Designing a nanobody against a bacterial helix-turn-helix regulator

A tyrosine stands out from a helix at the centre of this site, offering a binder both an aromatic ring and a hydrogen-bonding hydroxyl. It belongs to our target, a bacterial helix-turn-helix transcriptional regulator. All structures and binding outcomes here are computed predictions, and none comes from an experiment.

Target sequence: MTDTVRDIFLAFVRVHILYHAAHERIFGAGMAEELGRHGYTLSPGTLYPLLHRLELEGLLVSESEVVGGKVRKYYVATDRGREVLAEIRPKLSELVGEALPHEPNAAARTKSSRTTRR

Starting nanobody: QVQLVESGGGVVQPGRSLRLSCAASGSLSSNTIMGWYRQAPGKQRELVASIFSSGDEINYADSVKGRFTISRDNSKNTMYLQMNSLKPEDTAVYYCYAFEFDASGKYFSDDEEYWGQGTQVTVSS

Residues are numbered sequentially along each chain, without an antibody scheme. The tyrosine is the target's Tyr48, flanked by Pro44, Pro49 and His52, with Ser64, Val71 and Lys73 on nearby strands. Every mutation is in the binder, and each variant is built on and compared with the incumbent, the best design so far.

What does K106I do? Lys106, in the binder's CDR3 loop, only grazes the target's Pro44.

Result: A large predicted loss, with no reliable binding pose. So faint a contact does not explain this, though a branched, hydrophobic side chain may disturb the loop.

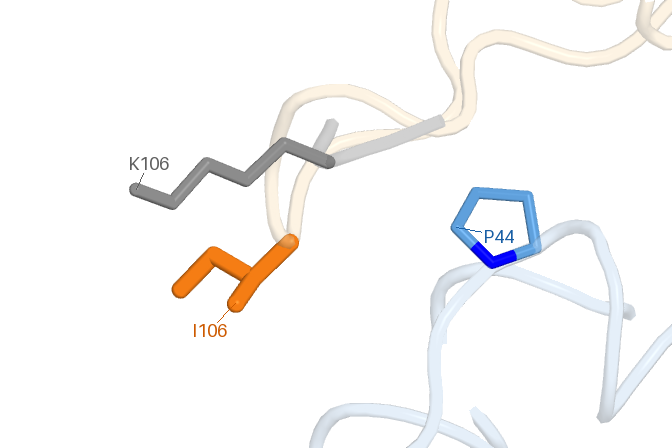
K106I near the target's Pro44, overlaid on the earlier pose, with the old side chain gray, the new one orange and target residues blue. Only one of the repeated predictions is pictured each time, with dashes for its possible hydrogen bonds; only those that persist from model to model count as bonds in the text.

What happens with K106G, Y107K and D111E together in CDR3? Lys106 and Tyr107 brush the target's Pro44, while Asp111 lies against its Tyr48 and hydrogen-bonds to it.

Result: This variant brings a predicted gain and becomes the incumbent. Gly106 has no lasting contact, Lys107 still brushes Pro44, and Glu111 only skims Tyr48 and Val71. The binder's framework Arg45 adds a hydrogen bond to the target's Ser62 backbone and a contact with Glu63. The binder may sit differently, but no single mutation can take the credit.

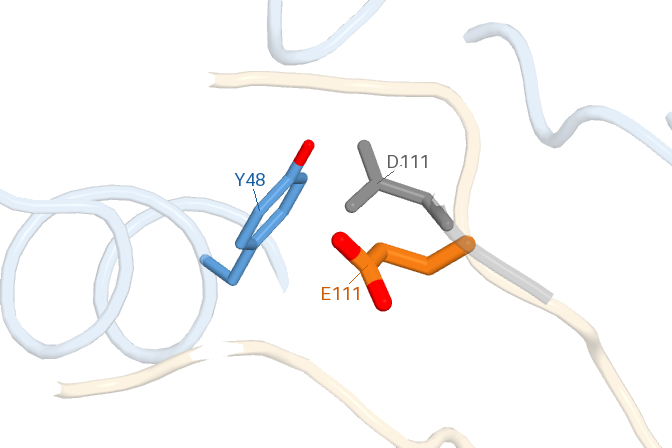
D111E beside the target's Tyr48.

How does F108S fare? The CDR3 residue Phe108 nestles among the target's Ala29, Ala32, Ser43, Pro44, Leu47 and Tyr48.

Result: The predicted loss is large. Ser108 makes no steady contact, and the binder's Gln44 and Arg45 lose their hold on the target's Val61 and Ser62. A small polar side chain probably leaves this mostly hydrophobic pocket empty.

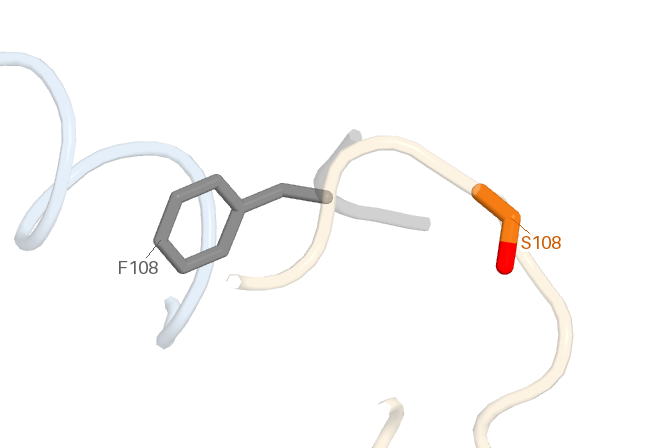
F108S, with the old binder overlaid on the new pose and no target residue near enough to draw.

What about I33W? Ile33, in CDR1, rests against the target's Tyr48, Pro49 and His52.

Result: A large predicted loss follows, and the binder has no dependable placement. Tryptophan's rigid double ring may be too bulky for this spot.

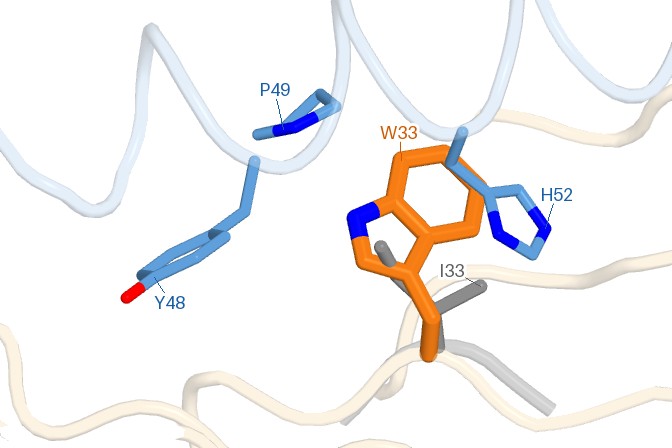
I33W with the target's Tyr48, Pro49 and His52.

What comes of I33G with D102L? The first mutation removes the side chain facing the target's Tyr48, Pro49 and His52. The second replaces a CDR3 aspartate that lightly touches Pro44.

Result: No convincing pose emerges, and the predicted loss is large. Glycine plausibly leaves a gap, but either mutation could be responsible.

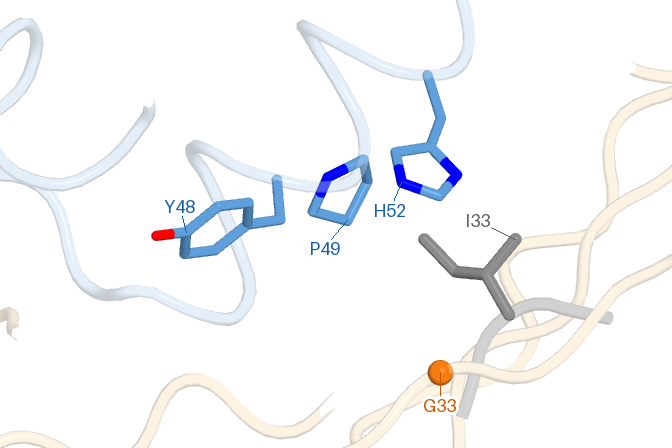
I33G with the target's Tyr48, Pro49 and His52.

How do Y97R and D110V fare in CDR3? Tyr97 leans on the target's His52 and hydrogen-bonds to both it and Lys73. Asp110 has only glancing contact with Phe27 and Arg72.

Result: The pair gives a large predicted loss and an uncertain pose. Arginine would bring positive charge close to Lys73, a possible cause that cannot be separated from removing the aspartate.

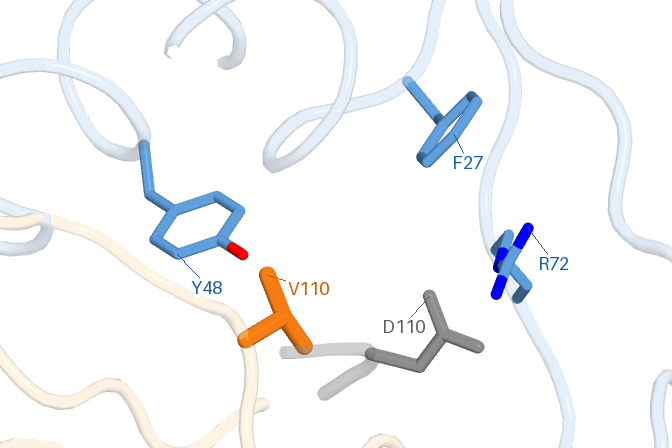
D110V, overlaid on the earlier pose, with the target's Phe27, Tyr48 and Arg72.

What does I33S do on its own? It puts a small polar residue where Ile33 meets the target's Tyr48, Pro49 and His52.

Result: Again the predicted loss is large, with no reliable pose. Taken with tryptophan and glycine, this suggests that the patch needs a medium-sized hydrophobic partner.

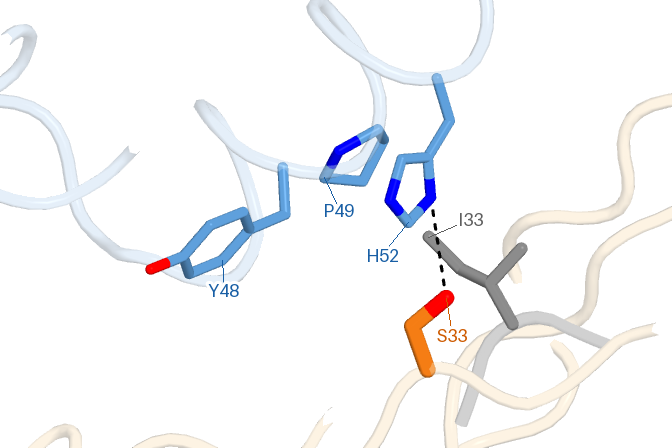
I33S with the target's Tyr48, Pro49 and His52.

What follows from F52M with D110Y? Phe52, in CDR2, lies against the target's Pro49 and Arg53, while Asp110 grazes Phe27 and Arg72.

Result: The variant takes a large predicted loss and cannot be placed with confidence. Aromatic rings often stack well on proline, which methionine may not reproduce, but the bulky Tyr110 could also be to blame.

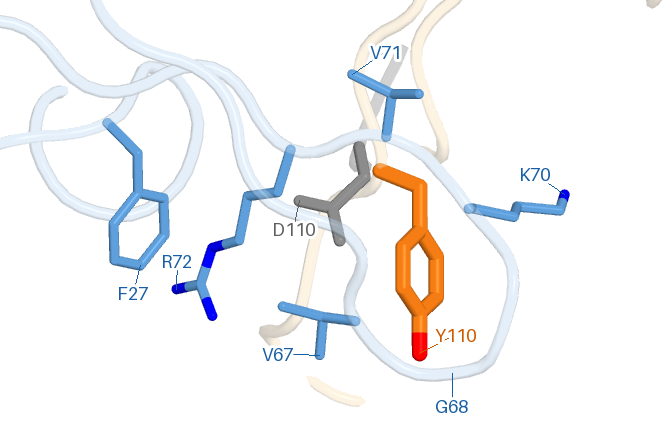
D110Y among target residues including Phe27, Lys70, Val71 and Arg72.

What about L28F? Leu28, in CDR1, makes no sustained contact with the target.

Result: A predicted gain makes this the incumbent. Phe28 makes no such contact either, so the interface offers no explanation. An effect on the shape of CDR1 is one possibility.

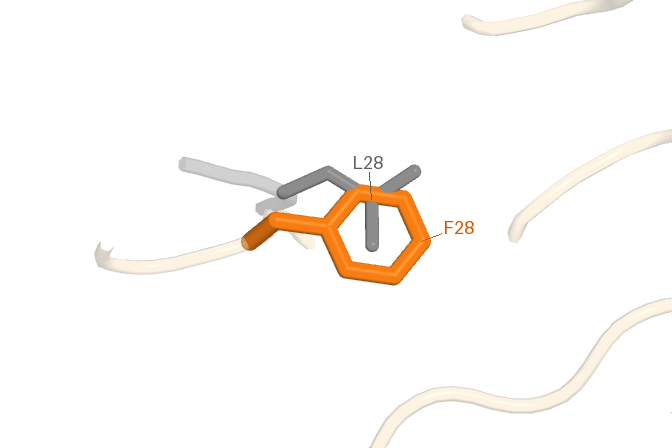
L28F, with no target residue near enough to draw.

What does G106H do? The binder's Gly106 now just brushes the target's Pro44.

Result: Predicted binding is essentially unchanged, and the incumbent stays. His106 touches Pro44 just as lightly. This position seems to add little directly, although isoleucine showed that it does not accept everything.

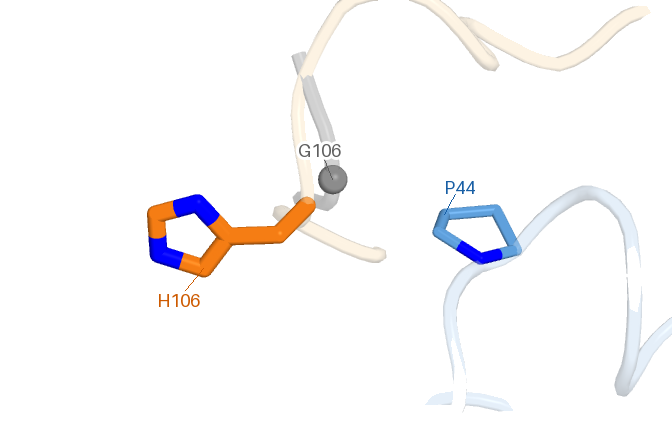
G106H near the target's Pro44.

How do S50T, F101L and E111D fare together? Ser50, in CDR2, skims the target's Leu56. In CDR3, Phe101 covers Pro44, Gly45 and Tyr48, and Glu111 now lies against Tyr48 and hydrogen-bonds to it.

Result: A large predicted loss, without a trustworthy pose. Leucine may cover the helix less well than a flat ring, and aspartate has a shorter reach than glutamate, but none of these mutations is isolated.

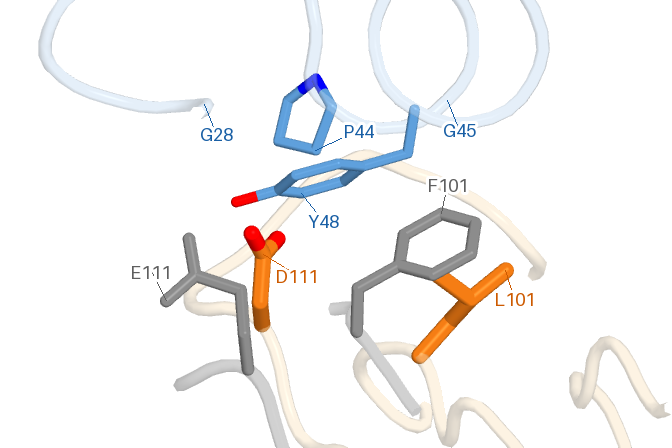
F101L and E111D, overlaid on the earlier pose, with the target's Gly28, Pro44, Gly45 and Tyr48.

What happens with D102V alone? The binder's Asp102 has only a faint contact with the target's Pro44.

Result: The variant suffers a large predicted loss. Val102 keeps that faint contact, yet the binder's Gln44 and Arg45 lose contacts with the target's Val61 and Ser62. Aspartate may help shape CDR3, so D102L could have contributed to the earlier loss with I33G.

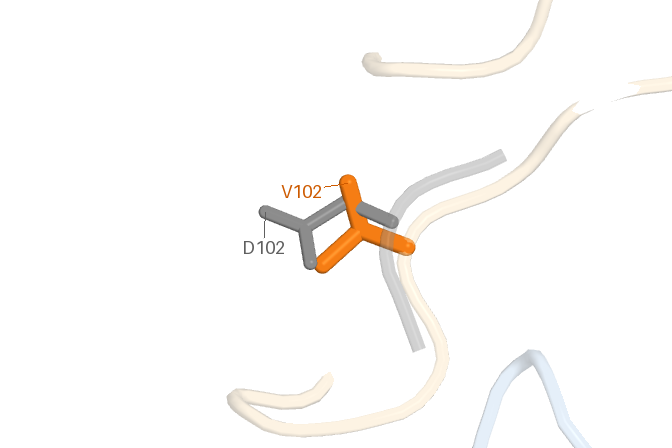
D102V, with no target residue near enough to draw.

What comes of E100R, F101W and E113D in CDR3? Glu100 has no steady target contact, and Phe101 covers the target's Pro44, Gly45 and Tyr48. Glu113 hydrogen-bonds to Ser64, touches Val71 and forms a salt bridge with Lys73.

Result: Together they produce a large predicted loss. Arg100 stays clear of the target and Trp101 keeps the same partners, but Asp113 retains only the bond to Ser64. The binder's Arg45 loses its contacts from Ser62 to Ser64, while Asp110 gains one with Lys70 and Glu111 bonds to the Gly28 backbone. The shorter acid may fail to reach Lys73, though the other mutations could matter too.

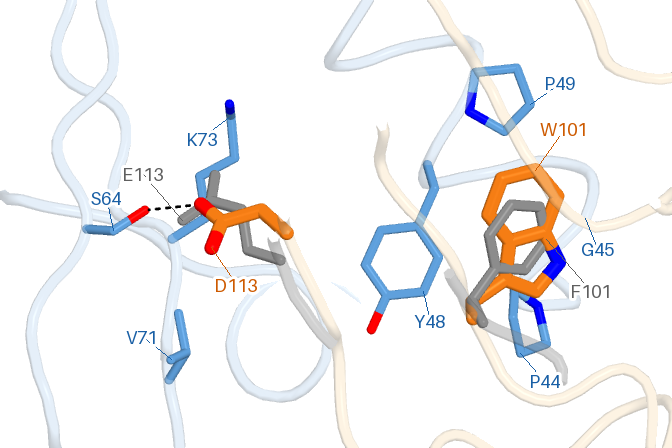
F101W and E113D with target residues including Pro44, Tyr48, Ser64 and Lys73.

What about D110Q with E113M? Both remove a negative charge: Asp110 now grazes the target's Lys70, and Glu113 engages Ser64, Val71 and Lys73.

Result: The outcome is a large predicted loss. Gln110 makes no lasting contact, and Met113 touches Lys73 without a salt bridge or the bond to Ser64. The binder's Arg45 also lets go of Glu63 and Ser64. These lysine-bearing strands probably favor acidic partners, though the two mutations cannot be weighed separately.

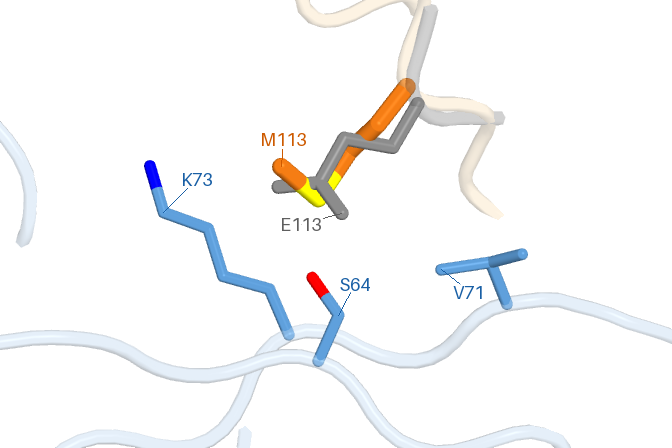
E113M with the target's Ser64, Val71 and Lys73.

How do S53V and S109G fare? Ser53, in CDR2, has no steady target contact, while Ser109, in CDR3, hydrogen-bonds through its backbone to the target's Lys70.

Result: The pair yields a predicted gain and is carried forward. Neither new residue holds a contact, but the binder's Phe52, Ala103 and Asp110 now settle against the target's Gly45, Pro44 and Lys70, respectively. Its Gln44 and Arg45 give up some strand contacts. Glycine may let CDR3 adjust, although Val53 could equally contribute.

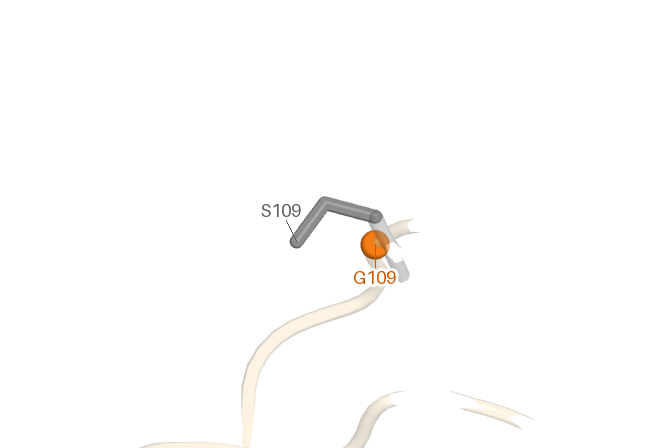
S109G, with no target residue near enough to draw.

What does F108M do? The binder's Phe108 fills the pocket formed by the target's Gly28, Ala29, Ala32, Ser43, Pro44, Leu47 and Tyr48.

Result: A predicted loss, though milder than with serine. Met108 keeps most of those partners but misses Gly28 and Ser43. The binder's Ala103, Asp110 and Glu111 lose packing contacts, while Tyr97 gains contact with the target's His52 and Glu113 with Lys73. Methionine probably supplies the hydrophobic character without the ring's full shape.

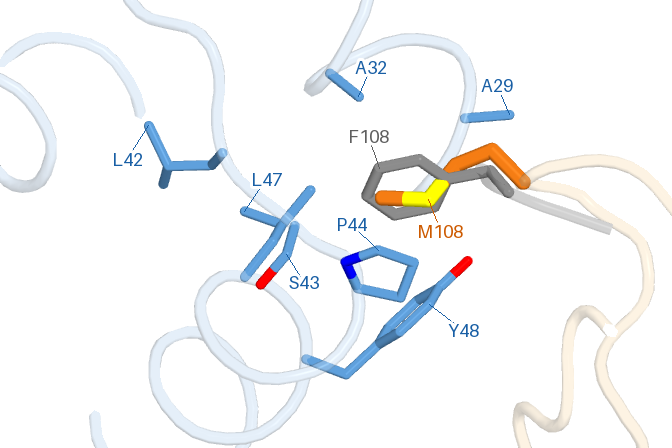
F108M with target residues including Ala29, Ala32, Pro44, Leu47 and Tyr48.

The best design overall carries L28F, S53V, K106G, Y107K, S109G and D111E. It shows a large predicted gain over the start and has a confidently modelled interface.

Final nanobody: QVQLVESGGGVVQPGRSLRLSCAASGSFSSNTIMGWYRQAPGKQRELVASIFVSGDEINYADSVKGRFTISRDNSKNTMYLQMNSLKPEDTAVYYCYAFEFDASGGKFGDEEEYWGQGTQVTVSS

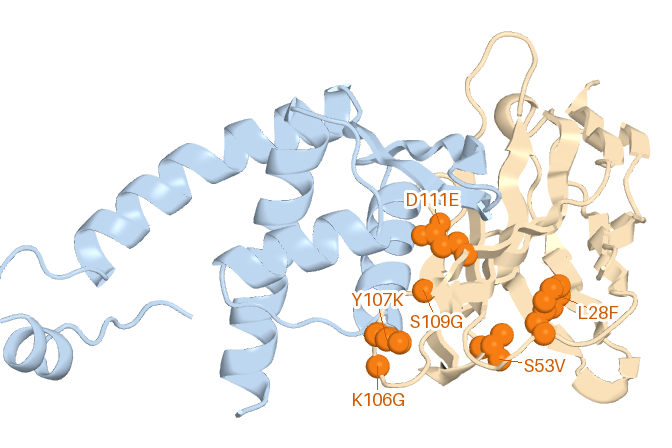
The final complex, with the target pale blue, the binder pale orange and side chains that differ from the start as orange spheres.

What does this target want from a binder? The predictions favor hydrophobic cover around its Tyr48. Single mutations give the clearest support for phenylalanine at binder position 108 and a medium-sized hydrophobic residue, isoleucine, at 33. The binder's Phe52, Phe99 and Phe101 extend that cover, although none was changed alone. Its framework Tyr37 and Leu47, never varied, meet the target's Glu55.

Around this core, the predictions favor polar partners, on evidence from combined mutations. The binder's Tyr97 hydrogen-bonds to the target's Lys73 and Glu111 to Tyr48, while Asp110 and Glu113 form salt bridges with Lys70 and Lys73. They also favor keeping the binder's Phe28, along with Val53 and Gly109 as a pair, probably for indirect reasons.

The predictions argue against shrinking position 108, making 33 tiny or bulky, and shortening or neutralizing Glu113. They also disfavor valine at 102 and isoleucine at 106, where contact with the target is slight but loop shape may be at stake.